# Minibinder design review: probable molybdenum cofactor guanylyltransferase

The target is a probable molybdenum cofactor guanylyltransferase from Paenibacillus.

Target sequence: MPSSLKYTGIILAGGQSSRMGQNKALLPIDDHTIIERVAKALKPTVSSLWIAGNHNADYSFLKLSEVPDIFPGQGPLSGLHTALSQISSEWYAVSACDLPFASTVLMQYLIEQTRIEGIQAVIPMQHGRIHPLYAVYHYSVLPSLQTALAHNQLRVRDWLDQQQVKYVEIESLYDPNVKEVSSFQSISEYSLYNMNDPQSYEHVLHLLEQYPSLV

Starting binder: MTRLERLAEALEDIADEFPEEAGELLEAIREGGEPEFKGDMLWPMDDEFNRAIAEAIKRRRRQ

The two are predicted to dock like this:
Amino acid sequence: MPSSLKYTGIILAGGQSSRMGQNKALLPIDDHTIIERVAKALKPTVSSLWIAGNHNADYSFLKLSEVPDIFPGQGPLSGLHTALSQISSEWYAVSACDLPFASTVLMQYLIEQTRIEGIQAVIPMQHGRIHPLYAVYHYSVLPSLQTALAHNQLRVRDWLDQQQVKYVEIESLYDPNVKEVSSFQSISEYSLYNMNDPQSYEHVLHLLEQYPSLV
Amino acid sequence: MTRLERLAEALEDIADEFPEEAGELLEAIREGGEPEFKGDMLWPMDDEFNRAIAEAIKRRRRQ
């Protein structure tokens, strides 16, 4: 395992909204809440792990350090800014808290790509969709991120076009015929699956019925 | 053991603390299925109950 001394893990907890007061990050997926699964996935890849942008949720059971939300409600770039501006590190391994099948191996792979000289971010893609909130960022992106937020330029792709980005198409990193392996030990077609509404939560639960080893 | 069976056992473990919430979900499971999620979040109403389910399943796996 490469040294993780340069990498700080960030779980983005800002913008957690629930129509009925429920925090989706605390929904159970068998023996773990979603945020616990994200924490377990990231913890082995980084030297420290933080919760950024907590908004009145009780995450004390995770025993992680937290930083408060600076600019609530300004979309995904705001959450990233909250983390990078308050937590000092060279590199940030970042995950949103809505990834029930977050993959340790995928994050390890993304971190390995930071060895490319001059790269400021490593962003995975799947089926043409970027996933900027399961990604690795160099601290040097912060000035342009601050500028983008100050000018209400909140489209993530537009901001990323200004950075030196390595995009990773994850389809080449998994075998689509292998579905019954733990997300902590593999990359799968579900590694970047977002759970953000009742239908997607139901889908996650059905996947567990079909493939119990995904947990 | 299936996911629904583990869920049912977890709900029984925490029913003294969460009698209405656990009872509602146990009734749904016993009537043959997954608790309904369409259009509304009918899954347990608060963060403490949701965490308690995951913890109860975790405790049983360690035993």

Every structure and binding effect described here comes from computational prediction rather than measurement.

## Helix 4 and the binder's loops

The first variant carries A54G in helix 4, and its predicted effect is negative relative to the starting design. Neither binder can be placed reliably on the target, so contacts offer no explanation, though glycine may destabilize the helix.

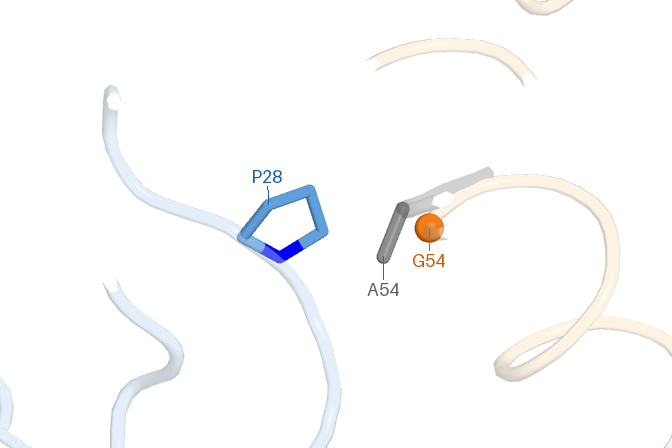
A54G near target P28, with the old binder overlaid on the new pose, the old side chain in gray, the new residue in orange and target residues in blue. The close-ups each come from a single predicted structure, whose polar contacts are dashed; a bond that most other predictions lack is treated as absent in the text.

F37W+R51A, which enlarges a loop aromatic and removes a charge from helix 4, is predicted to impair binding. The binding mode remains uncertain, and the two mutations cannot be judged separately.

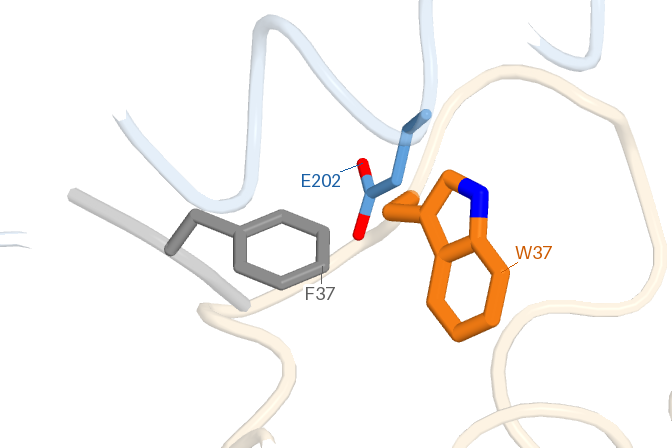
F37W near target E202, with the old binder overlaid on the new pose.

With the loop mutation M45T, computed binding goes down. A long, flexible side chain becomes short and branched, but there is no dependable pose to show why that matters.

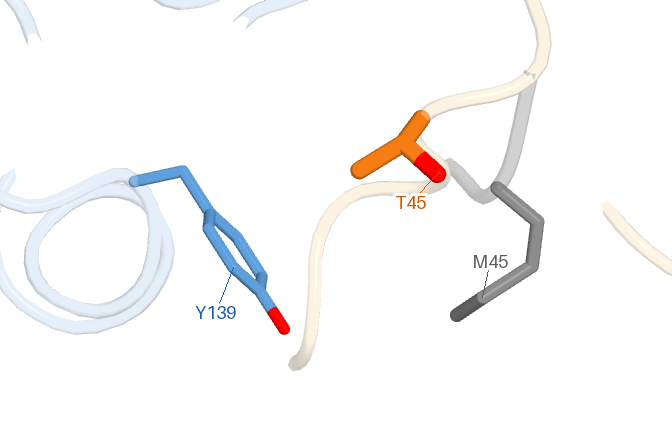
M45T near target Y139, with the old binder overlaid on the new pose.

T2R+I57N adds a charge near the N-terminus and makes a helix 4 position polar, with a negative predicted effect. Contacts are again unresolved, and the starting sequence remains the best design so far.

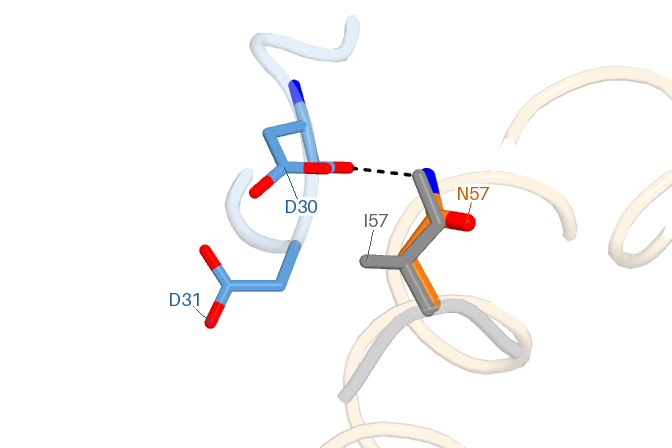
I57N with target D30 and D31.

## Helices 3 and 4

D40S+D47G is predicted to improve binding greatly, and becomes the best design so far. The binder now has a defined pose. In helix 3, S40 rests against target P198 and makes a backbone hydrogen bond to target E202, while G47 in helix 4 only grazes target L26. Removing a negative charge beside E202 may relieve repulsion, and glycine may let helix 4 approach more closely, but neither mutation is tested alone.

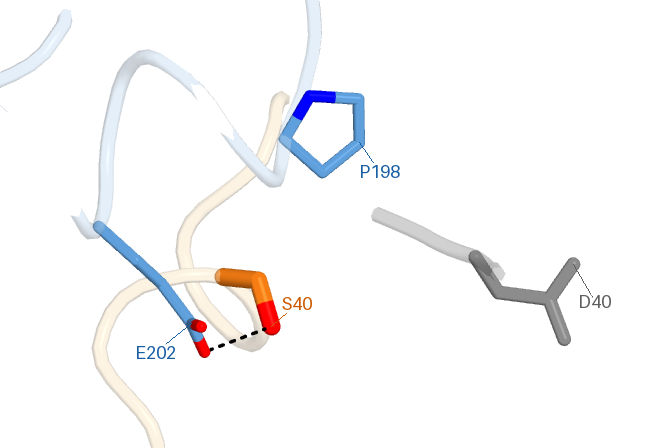
D40S with target P198 and E202, the old binder overlaid on the new pose.

On this new background, N50I in helix 4 has a strongly negative predicted effect. Binder N50 lies against target L27 and P28, whereas the isoleucine variant has no reliable placement. Those neighbors are nonpolar, yet the site may need asparagine's shape or polarity.

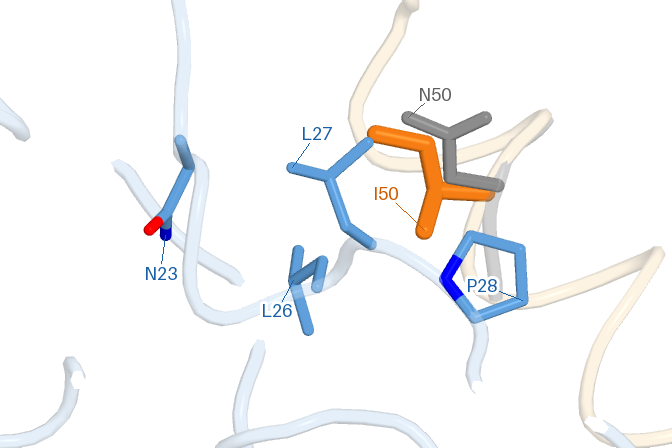
N50I overlaid on the earlier design's pose, with target N23, L26, L27 and P28.

For W43Y+K58N, computed binding goes down sharply. In helix 3, W43 contacts target K24, L27, M195, N196, D197, P198 and Y201. The smaller tyrosine hydrogen bonds to the N196 backbone but no longer reaches M195 or Y201. In helix 4, N58 keeps the contact that K58 makes with target D31 but loses the salt bridge to target E36. Elsewhere, binder L42 gains target P28 and binder P44 loses target Q22. Reduced aromatic packing, the missing charge pair or both could be responsible.

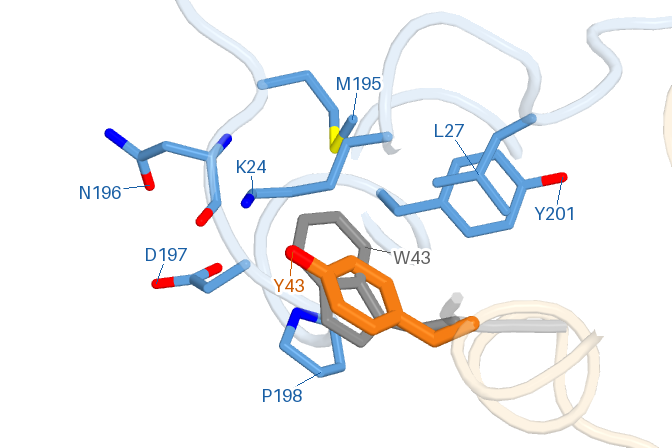
W43Y among target K24, L27, M195, N196, D197, P198 and Y201.

## Helix 1 and the edges of the interface

The predicted effect of R3V+P44D is strongly positive, and both mutations are carried forward. In helix 1, R3 forms a salt bridge with target D30 and touches target L208; V3 instead sits against target E209 and makes a backbone hydrogen bond to it. In helix 3, the contact between P44 and target Q22 gives way to a salt bridge between D44 and target R19. Binder L42 also picks up target P28. A compact valine may seat helix 1 better, and replacing proline frees a backbone amide, but each mutation's share is unknown.

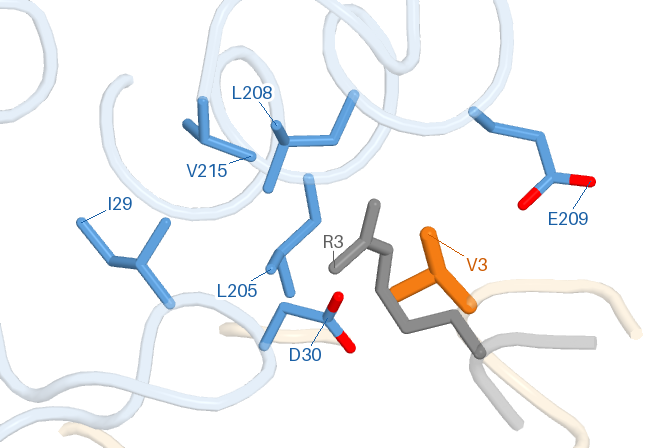
R3V with target D30, L205, L208 and E209 among its neighbors.

V3A+R51K is predicted to impair binding. A3 keeps only a marginal contact with target E209, suggesting that valine's bulk is useful. In helix 4, K51 meets target T33 and F61 just as arginine does, while binder E48 comes close to the like-charged target D58. Either the lost packing or this repulsion could contribute, and V3 and R51 stay.

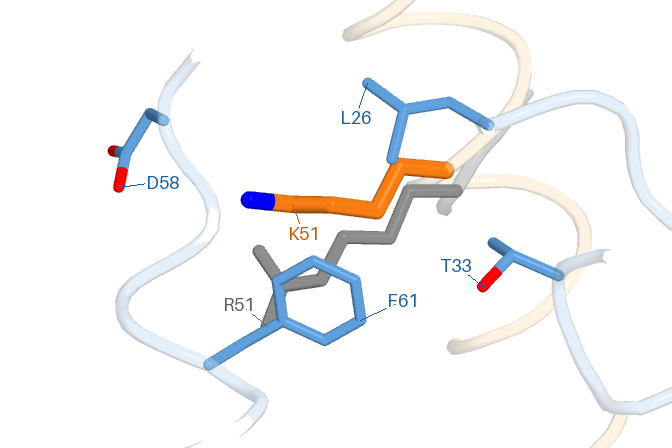
R51K with target L26, T33, D58 and F61.

## Helix 3 and the following loop

With S40N+W43K, computed binding goes down steeply. In the best design so far, S40 hydrogen bonds to target E202 and W43 spans the patch around target L27, P198 and Y201. The variant cannot be positioned with confidence. Lysine is probably a poor substitute for a broad aromatic ring, although S40N may also contribute.

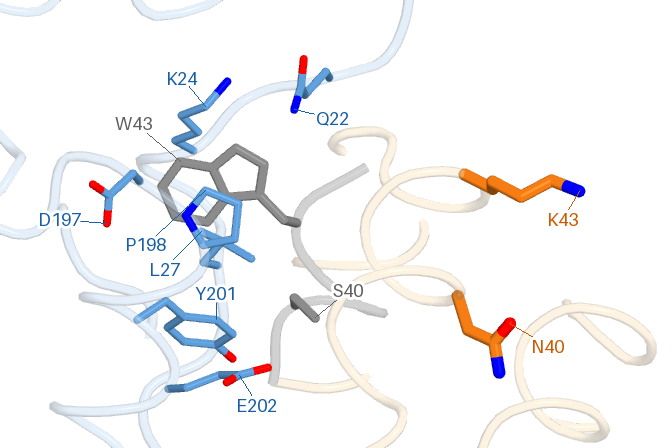
S40N+W43K overlaid on the earlier design's pose, with target Q22, K24, L27, D197, P198, Y201 and E202.

D46P, in the loop before helix 4, has a positive predicted effect and joins the best design so far. D46 only brushes target G21, and P46 is similarly peripheral to target G21 and Q22. Binder S40 even loses its side-chain hydrogen bond to target E202, so contacts do not explain the gain. Proline may instead hold the loop in a suitable shape.

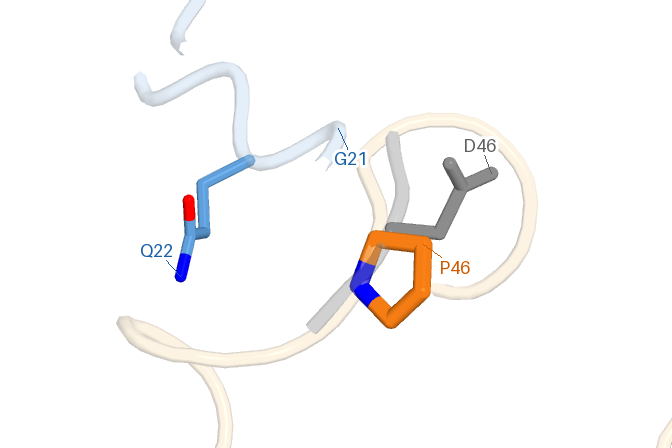
D46P beside target G21 and Q22.

W43R+M45N is predicted to impair binding severely, and no trustworthy pose remains. Binder M45 makes only glancing contact with target Q22, whereas W43 is extensively packed. Loss of the tryptophan is thus the likelier cause, though it is not isolated.

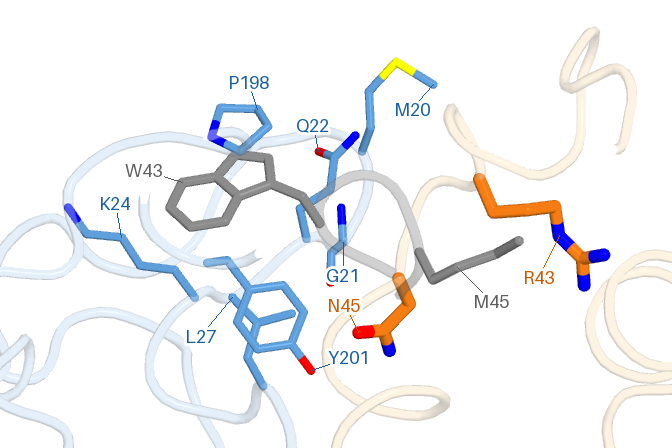
W43R+M45N overlaid on the earlier design's pose, with target M20, G21, Q22, K24, L27, P198 and Y201.

For W43L+A54T, the predicted effect is strongly negative. L43 keeps target L27 and P198 and adds M20, but gives up the rest of tryptophan's patch. In helix 4, T54 adds target D31 and T33 to alanine's contacts with P28 and H32. Binder R51 gains target L26, and binder K58 gains target H32. However, binder T2 and V3 lose their packing against target E209, and binder G47 loses its backbone hydrogen bond with target G21. A smaller residue at 43 and a larger one at 54 may together shift the whole binder.

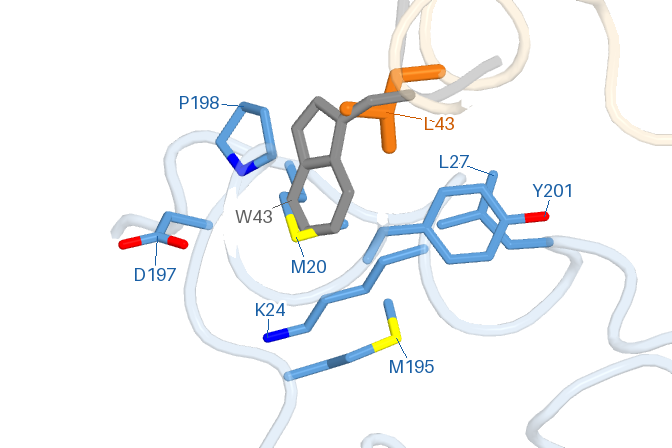
W43L among target M20, K24, L27, M195, D197, P198 and Y201.

L42K in helix 3 sends computed binding far down. Leucine lies against target P28 and Y201, and with lysine the pose becomes uncertain. This single mutation suggests that the two rings favor a nonpolar partner over a charged one.

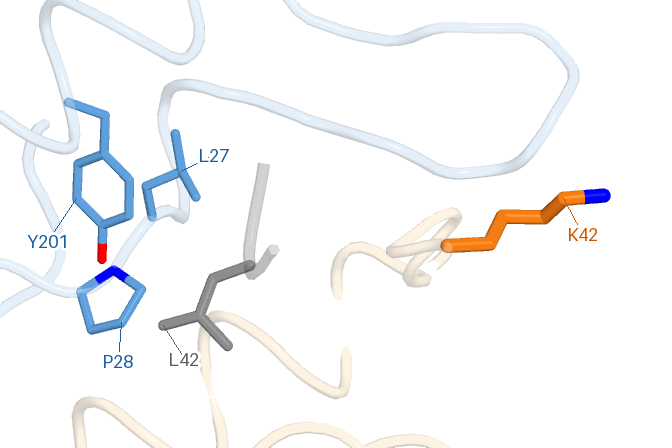
L42K overlaid on the earlier design's pose, with target L27, P28 and Y201.

D44S, also in helix 3, leaves computed binding essentially unchanged, and D44 is retained. Both residues make a backbone hydrogen bond to target Q22, which needs no particular side-chain charge. The earlier salt bridge to target R19 is already absent from the best design so far, so the aspartate appears dispensable here.

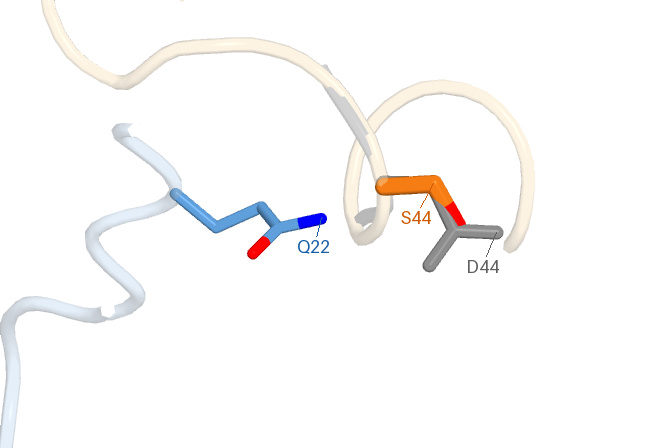
D44S beside target Q22.

## The whole interface

The best design overall carries R3V+D40S+P44D+D46P+D47G, and its predicted binding is far better than that of the start.

Final binder: MTVLERLAEALEDIADEFPEEAGELLEAIREGGEPEFKGSMLWDMPGEFNRAIAEAIKRRRRQ

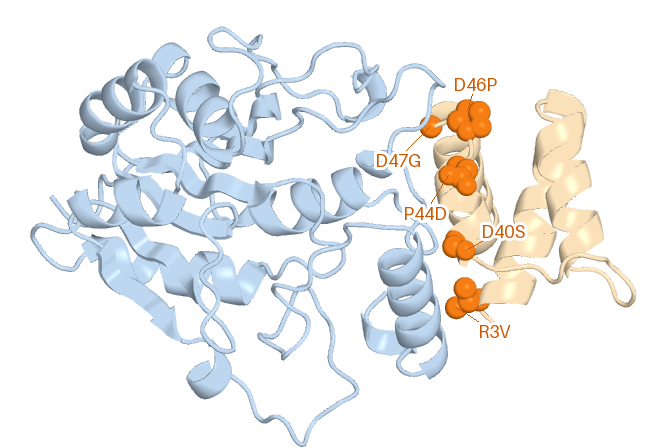
The final complex, with the target in pale blue, the binder in pale orange and side chains that differ from the start as orange spheres.

The predictions favor a nonpolar center on helix 3, with binder L42 against target P28 and Y201, and binder W43 across target K24, L27, M195 through P198, and Y201. Variants with tyrosine, leucine, lysine or arginine at 43 all have much poorer predicted binding. Each carries a second mutation, but together they point to a need for the large indole ring.

Around that center, the models prefer small, uncharged residues: binder S40 beside target E202 and binder G47 against the backbone of target G21, tested only as a pair. Proline is favored over aspartate at binder position 46, while 44 accepts aspartate or serine. On helix 1, V3 offers compact packing against target L208 and E209, though its evidence also comes from paired mutations.

Along helix 4, the favored design sets N50, I53 and a small A54 around target P28, with R51 against target T33 and F61. Basic binder residues meet the target's acidic edge: R6 pairs with D30, R61 with D30 and D31, and K58 with E36. None of these salt bridges is tested alone.

The predictions argue against lysine at binder position 42, isoleucine at 50 and replacing W43. They also disfavor restoring the pair of aspartates at 40 and 47.